Student: Which surface of the target does this antibody Fv cover?

Tutor: It covers a helical patch on Cmr5, a CRISPR type III-B/RAMP module-associated protein from Fervidobacterium. The patch joins stretches near both ends of the chain and mixes charged and nonpolar side chains.

Student: Here is the target sequence: MTELIKKAVECVSEIYRTSSKEDKDKYLSTVKGLCSMIIQNGLYGTILFLKVKEHDKLIDHLDALIEIQTGEKNFSQKVINGTAEQNSKYFKIQYAALEGVKWLRRYADIYLGGEEND

And here is the starting Fv: VH: EVQLVESGGGLVQPGRSLRLSCTASGFTFSDYYMSWVRQAPGKGLEWVAEIRIKLDNYHTEYAESVKGRFTISRDDSKSIVYLQMNSLRTEDTALYYCTRVIREVSDKYLFEVLYMDVWGKGTTVTVSS VL: DIQMTQSPSSVSASVGDRVTITCRASQSVRYGLNWYQQKPGKAPKLLIYAIDTLESGVPSRFSGSGSGTDFTLTISSLQPEDFASYFCQQSYSRRYTFGGGTKVEME

Predicted complex (target, then binder):
């Protein structure tokens, strides 16, 4: 639990420290809808959508949140390459993604939801 | 064991350039953010610039007072951070410290914190006619 | 940039005194508030990070407190080696800023 939360903080603080106002707003907006997207379309479909929309940082953050919980590395690349199978391991990975996104959303609201700070 | 050693300071005329170096040892240099902090004679501390790590695409930040004139860079293979100082002004006169910046998530606050845990002894830059 | 206002600029104190130094930020710095000590002729040394976490080797007579915009460094019983300058620093924003410093000197 603490490792997951710390990873989510690391991911969001990267965006806060390195991204333009526009990119911060885009990240926050996407993260707010990400749980619903995973529930409605599955993790597989969500990753493909994020790739098409060029949300590369968020894809990397999803991978990190999955890895810290499951040990699965570079899951998004398996989805993109068409080598990820929807079996019992996949559903464990999808649950991990949902847990990670809940924390990511919370910290995105904290770090990115206010006025621009210097 | 952990050491930061600055060099390259000196006396220069306004408008000229200097390049400072900071050689790091005793730690995995490529894993750490690095900053420069300066202190004018008899004055307080002023953060100057920071360079991040390869994972952050070597992102840099500058104090407004030096932006456009100073460039921070690093060579991870040599464990050196540089500060290229162009268009020097008399107000740039200071002792320049190299610092290692720790980035961690506080267990107590579950919030990212950054702090400068190792400082070099500094190198003096004097800009005078 | 976030302006850090430190007070007092100096304090005269005796060994054994309780010394309190305050630091105010122009906007919230959350938990990104650090304290450094600098003795004459020496490089600064980290004392406290994240408001109230003591760096390794720092005596327990040093403590930090505060939240958001208002922060305090306290030395509960001043020792001879504590006569120095103290600086607060915010590292929450992309551009770090230091307070102006407080010189603690022998009365």
């Amino acid at each position: 639990m603490t490792e997951l939360i710390k990873k989510a903080v690391e991911c969001v603080s990267e965006i806060y420290r390195t991204s333009s106002k526009e990119d911060k707003d885009k990240y926050l907006s996407t993260v707010k809808g990400l749980c619903s997207m995973i529930i409605q379309n599955g993790l597989y479909g969500t990753i493909l959508f994020l790739k098409v929309k060029e949300h590369d940082k968020l894809i990397d953050h999803l991978d990190a949140l999955i890895e810290i919980q499951t040990g699965e590395k570079n899951f998004s690349q398996k989805v993109i390459n068409g080598t990820a199978e929807q079996n019992s391991k996949y559903f464990k990975i999808q649950y991990a993604a949902l847990e990670g996104v809940k924390w990511l959303r919370r910290y995105a609201d904290i770090y990115l939801g206010g006025e621009e700070n210097d | 064991e952990v050491q930061l050693v600055e060099s390259g300071g000196g006396l220069v005329q306004p408008g000229r350039s200097l390049r400072l170096s900071c050689t790091a040892s005793g730690f995995t240099f490529s894993d750490y953010y690095m900053s420069w902090v300066r202190q004018a004679p008899g004055k307080g501390l002023e953060w100057v610039a920071e360079i991040r790590i390869k994972l952050d695409n070597y992102h840099t930040e500058y104090a407004e007072s030096v932006k456009g004139r100073f460039t921070i860079s690093r060579d991870d293979s040599k464990s050196i951070v540089y500060l290229q100082m162009n268009s020097l002004r008399t107000e740039d006169t200071a002792l320049y410290y190299c610092t290692r910046v720790i980035r961690e998530v506080s267990d107590k606050y579950l919030f990212e914190v950054l702090y400068m845990d190792v400082w070099g002894k500094g190198t003096t830059v004097t800009v005078s006619s | 940039d976030i302006q850090m206002t430190q007070s007092p600029s100096s304090v005269s104190a005796s060994v054994g005194d309780r010394v309190t130094i305050t630091c105010r930020a122009s906007q919230s710095v959350r938990y990104g508030l650090n304290w450094y000590q600098q003795k004459p002729g020496k490089a600064p040394k980290l004392l406290i990070y994240a408001i109230d976490t003591l760096e390794s080797g720092v005596p327990s007579r040093f403590s930090g407190s505060g939240s958001g915009t208002d922060f305090t460094l306290t030395i509960s019983s001043l020792q001879p080696e504590d006569f120095a300058s103290y600086f607060c620093q915010q590292s929450y924003s992309r551009r770090y800023t230091f307070g102006g410093g407080t010189k603690v000197e022998m009365e």

How should I read the comparisons?

Tutor: All structures and effects on binding are a prediction model's presumably reasonable guesses, not measurements. Each mutant is built on the current lead and compared with it. Numbering is sequential along each chain. Binder residues are marked VH or VL, and unmarked residues belong to the target.

Student: What does VH V105Y do?

Tutor: VH Val105, in CDR-H3, rests against the target's Lys6 and Val9. Tyrosine is predicted to impair binding, so valine stays. The mutant cannot be placed reliably on the target; perhaps the ring is too large for this spot.

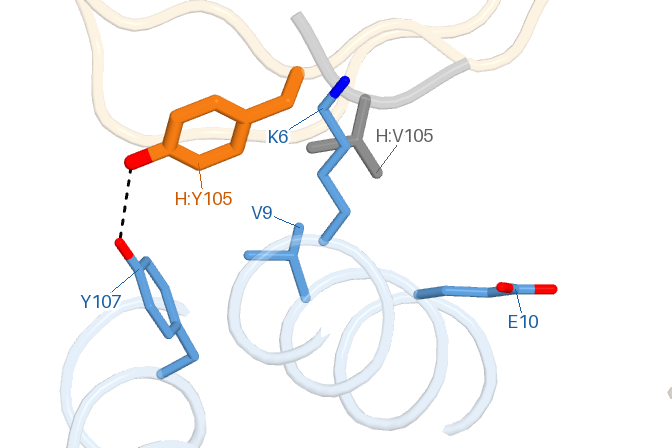
VH V105Y near Lys6, Val9, Glu10 and Tyr107, with the old side chain gray, the new one orange and target residues blue. Only one of the repeated predictions is pictured each time, with dashes for its possible hydrogen bonds; only those that persist from model to model count as bonds in the text.

Student: And VL R30I?

Tutor: VL Arg30, in CDR-L1, only grazes Ile110. Predicted binding is weaker with isoleucine, and the change is dropped. The modelled complex is uncertain, and so faint an original contact does not explain the loss.

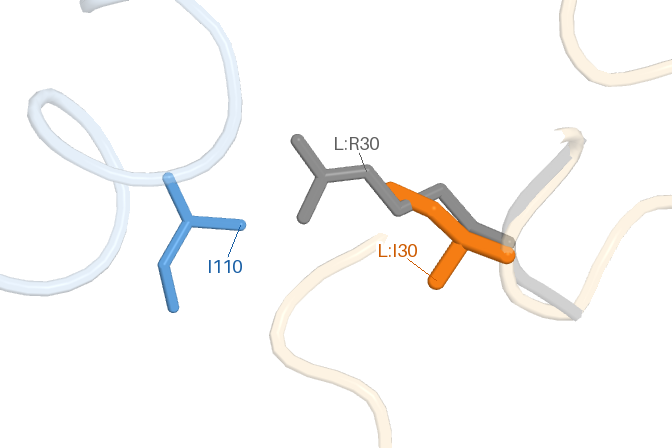
VL R30I beside target Ile110, with the mutant laid onto the earlier design's pose.

Student: What about VL Y92F?

Tutor: VL Tyr92, in CDR-L3, lightly brushes Tyr16, Arg17 and Asn117. Predicted affinity is higher with phenylalanine, making this the current lead. VL Phe92 packs against Tyr111 and forms a backbone hydrogen bond to Tyr16. Losing the hydroxyl probably lets the ring settle more snugly against its aromatic neighbour.

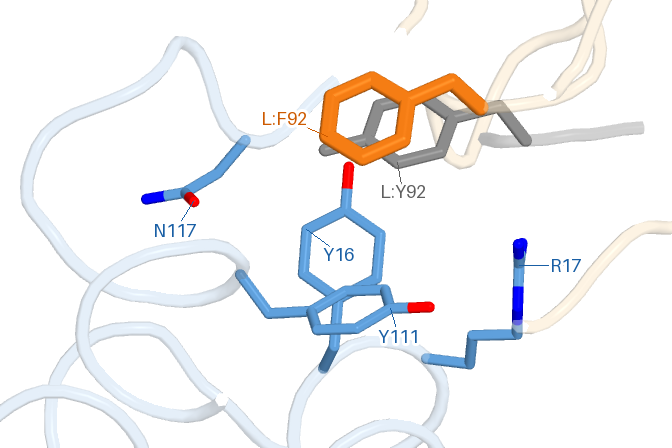
VL Y92F with target Tyr16, Arg17, Tyr111 and Asn117.

Student: How does VH R103S fare?

Tutor: VH Arg103, in CDR-H3, hydrogen-bonds to the Glu10 backbone in the starting design, but has no consistent partner in the current lead. Serine is predicted to improve binding and is kept. It has no consistent partner either. Elsewhere, VH Arg52 now leans on Thr18 and VL Ser93 gains a backbone hydrogen bond to Arg17, while VH Glu112 loses its hydrogen bond to Ser13. The benefit may be indirect, through loop shape or reduced positive charge.

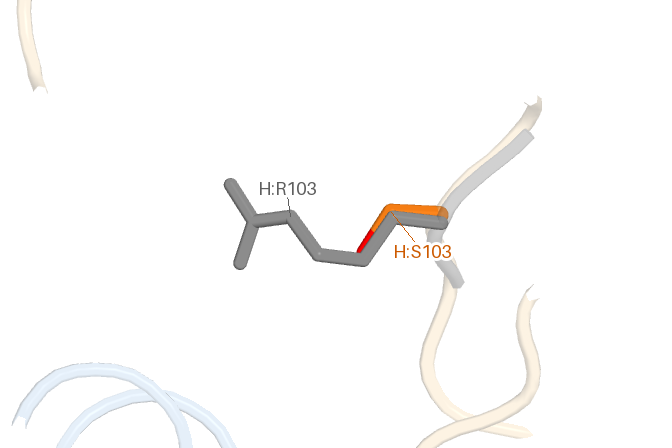
VH R103S, with no target residue close enough to be drawn.

Student: What happens with VL R94V?

Tutor: VL Arg94, in CDR-L3, lies against Arg17 and hydrogen-bonds to the backbones of Arg17 and Ser19, but also sits near the positive Lys24. Predicted binding is stronger, so valine joins the current lead. It keeps the packing against Arg17, and the bond from VH Glu112 to Ser13 returns. Relief of charge repulsion plausibly outweighs the lost hydrogen bonds.

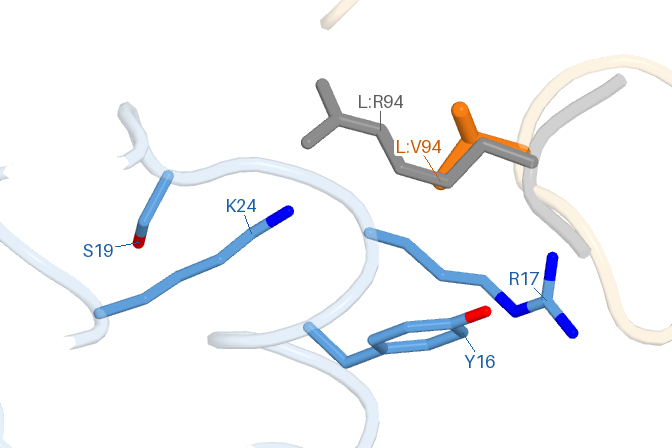
VL R94V with target Tyr16, Arg17, Ser19 and Lys24.

Student: Suppose VL F92Y and VL V94R come together?

Tutor: VL Phe92 at this point contacts Tyr16 and Tyr111, with backbone hydrogen bonds to Tyr16 and Arg17, and VL Val94 touches Arg17. Restoring both starting residues makes predicted affinity far lower, and the pair is rejected. No dependable binding arrangement emerges. The result agrees with the two single changes, though it cannot apportion the loss.

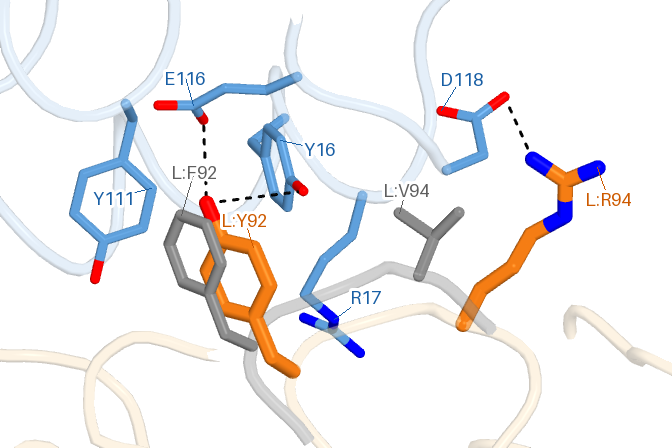
VL F92Y and VL V94R with target Tyr16, Arg17, Tyr111, Glu116 and Asp118.

Student: What about their neighbour, with VL S93G?

Tutor: VL Ser93 makes a backbone hydrogen bond to Arg17. Predicted binding is about the same, and serine stays. Glycine preserves that bond, presumably because it needs no side chain, although VL Val94 loses its packing against Arg17.

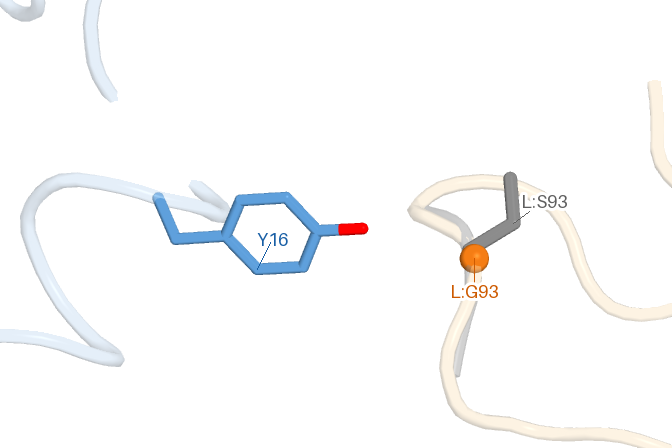
VL S93G beside target Tyr16.

Student: How about VH R52L with VL R30K?

Tutor: VH Arg52, in CDR-H2, touches Thr18 and holds its positive charge near Arg17, while VL Arg30 skims Ile110. The pair is predicted to improve binding, and both changes enter the current lead. VH Leu52 scarcely reaches Thr18, VL Lys30 still only skims Ile110, and VH Glu112 loses its bond to Ser13 again. Less repulsion with Arg17 is a reasonable explanation, but neither change is tested alone.

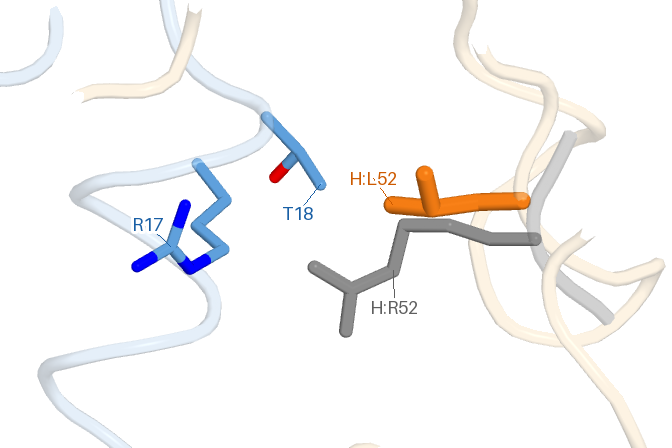
VH R52L with target Arg17 and Thr18.

Student: What does VH L114S do?

Tutor: VH Leu114, in CDR-H3, presses against Arg17. Predicted binding is weaker with serine, so leucine remains. Serine hydrogen-bonds to Arg17 and VH Glu112 regains its bond to Ser13, but VL Ser91, VL Phe92 and VL Ser93 all lose their backbone bonds to Arg17. Leucine may hold that arginine where CDR-L3 can reach it.

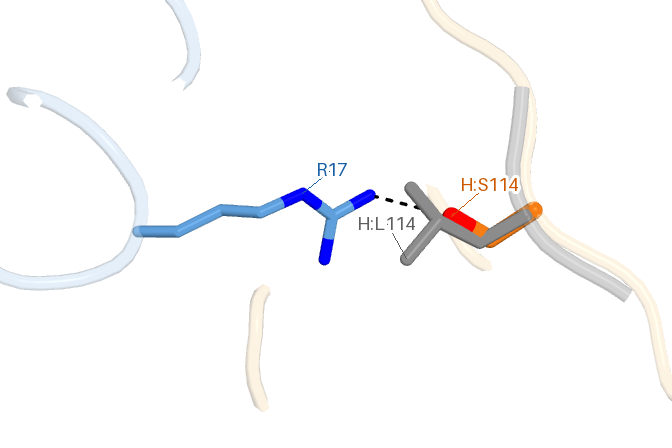
VH L114S beside target Arg17.

Student: And VH F111D?

Tutor: VH Phe111, also in CDR-H3, lies against Ile110 and Tyr111. Aspartate is predicted to impair binding greatly and is discarded. It touches and hydrogen-bonds to Tyr111, but the Ile110 contact goes, and VL Phe92 loses its packing against Tyr16 and Tyr111. A small charged group, costly to strip of water, probably disrupts a nonpolar cluster involving both antibody chains.

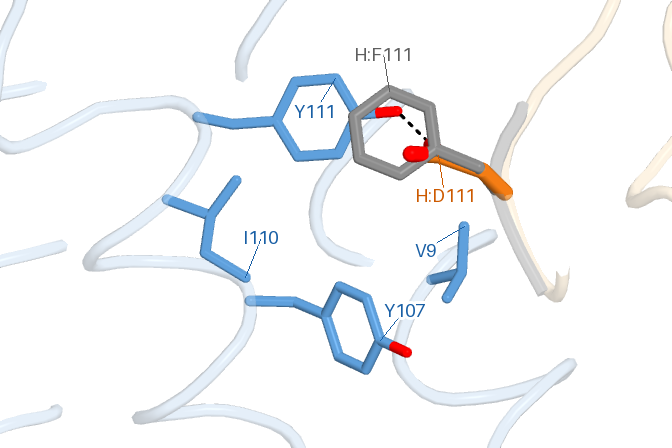
VH F111D with target Val9, Tyr107, Ile110 and Tyr111.

Student: What comes of VL K30L?

Tutor: VL Lys30 has only marginal contact with Ile110. Predicted affinity is essentially unchanged, so lysine stays. Leucine's contact is just as marginal, while VH Phe111 picks up packing against Tyr107. The position apparently needs no positive charge, which leaves the earlier isoleucine result unexplained.

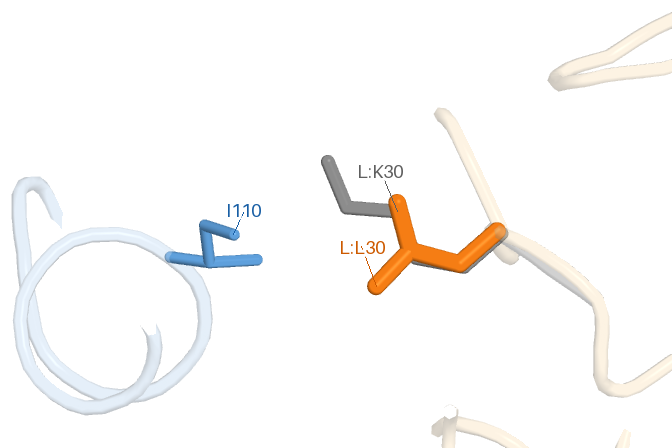
VL K30L beside target Ile110.

Student: How do VH L52F and VH D107A fare together?

Tutor: VH Leu52 just brushes Thr18, and VH Asp107, in CDR-H3, forms a salt bridge with Lys6. Predicted binding is weaker, and neither change is kept. VH Phe52 packs against Arg17 and Thr18, whereas VH Ala107 hardly reaches Lys6. The lost salt bridge may outweigh the added packing, but the ring could also be responsible.

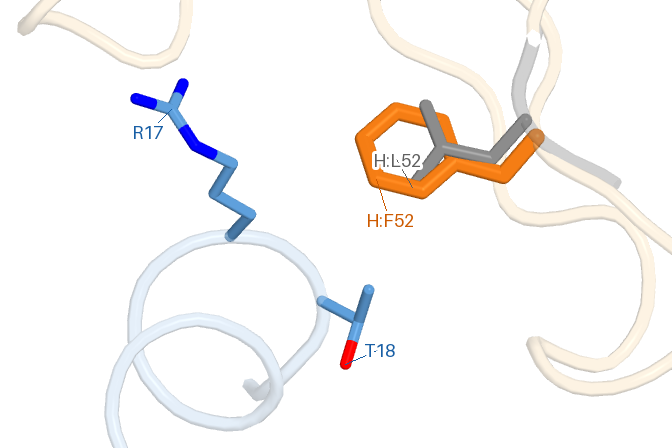
VH L52F with target Arg17 and Thr18.

Student: What about VL S91T?

Tutor: VL Ser91, in CDR-L3, has a backbone hydrogen bond to Arg17. Predicted binding holds roughly level, and the current lead keeps serine. Threonine makes the same bond, so its extra methyl group seems to matter little.

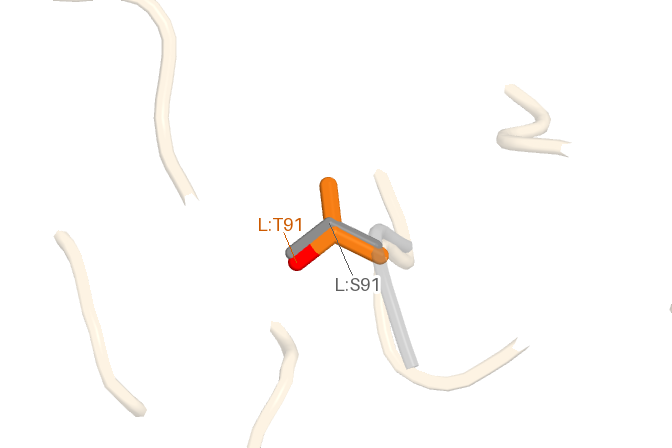
VL S91T, with no target residue near enough to be shown.

Student: And VH L110H combined with VL V94W?

Tutor: VH Leu110, in CDR-H3, rests on Ile5 and makes a backbone hydrogen bond to Tyr107. VL Val94 now sits against Tyr16 and Arg17. Predicted affinity is far lower, so both changes are dropped. The mutant's placement is too uncertain to assign contacts. Polar histidine may suit Ile5 poorly, tryptophan may crowd its site, or both.

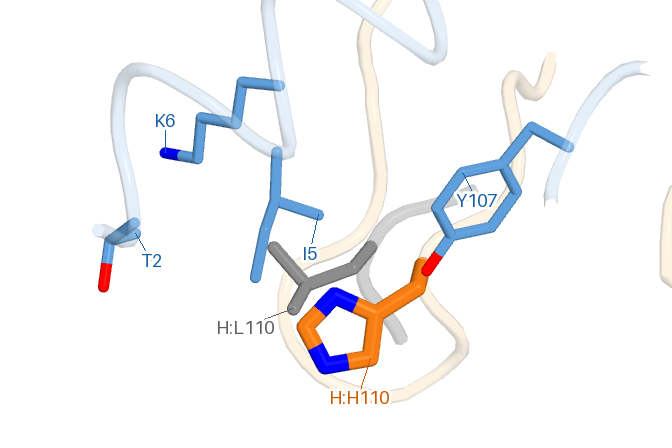
VH L110H with target Thr2, Ile5, Lys6 and Tyr107.

Student: What does VH D107M do?

Tutor: VH Asp107 pairs its negative charge with Lys6. Methionine is predicted to impair binding, so aspartate stays. The new side chain lies against Thr2, and the salt bridge is gone. Because this change comes alone, it is better evidence than the alanine mutant that the charge pair matters.

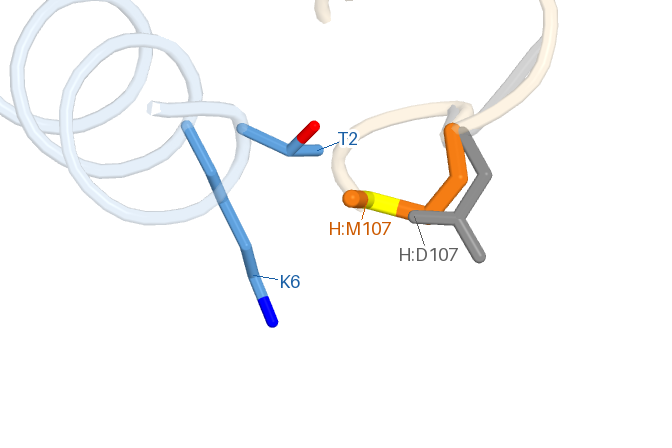
VH D107M with target Thr2 and Lys6.

Student: Which design is best overall?

Tutor: It is the current lead, carrying VH R52L, VH R103S, VL R30K, VL Y92F and VL R94V. Its predicted binding is far stronger than the starting design's, and its interface is modelled with confidence.

Its sequence is: VH: EVQLVESGGGLVQPGRSLRLSCTASGFTFSDYYMSWVRQAPGKGLEWVAEILIKLDNYHTEYAESVKGRFTISRDDSKSIVYLQMNSLRTEDTALYYCTRVISEVSDKYLFEVLYMDVWGKGTTVTVSS VL: DIQMTQSPSSVSASVGDRVTITCRASQSVKYGLNWYQQKPGKAPKLLIYAIDTLESGVPSRFSGSGSGTDFTLTISSLQPEDFASYFCQQSFSVRYTFGGGTKVEME

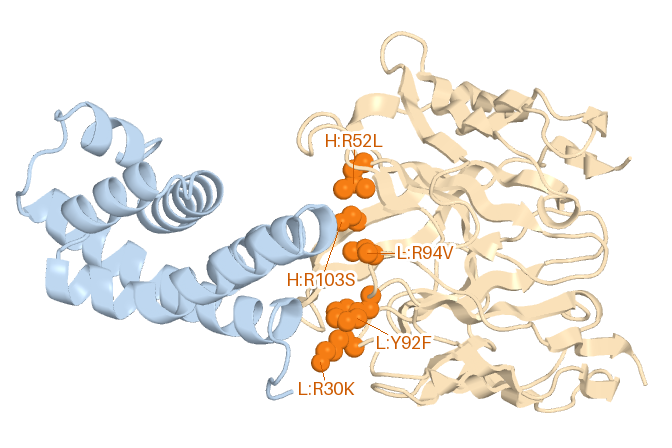
The whole final complex, with the target pale blue, the binder pale orange and side chains that differ from the start as orange spheres.

Student: So what does this target want from a binder?

Tutor: The predictions favor nonpolar packing from CDR-H3: compact VH Val105 against Lys6 and Val9, aromatic VH Phe111 against Ile110 and Tyr111, and, less certainly, VH Leu110 against Ile5. Beside these, they favor an acidic VH Asp107 for Lys6. CDR-L3 extends the packing with the hydroxyl-free ring of VL Phe92 and the small, neutral VL Val94.

Arg17 is the hub of the modelled interface. VH Leu114 supports it, VH Glu112 forms a salt bridge with it, and VL positions 91 to 93 make backbone hydrogen bonds to it. VH Glu112 is never varied, so its role rests on the structure alone, while VL positions 91 and 93 tolerate the small substitutions tried.

The predictions argue against positive charge near Lys24 and possibly near Arg17, against a bulky ring at VH position 105, and against giving up the Lys6 salt bridge. They also disfavor small polar or charged residues at VH positions 111 and 114, even when these add a hydrogen bond.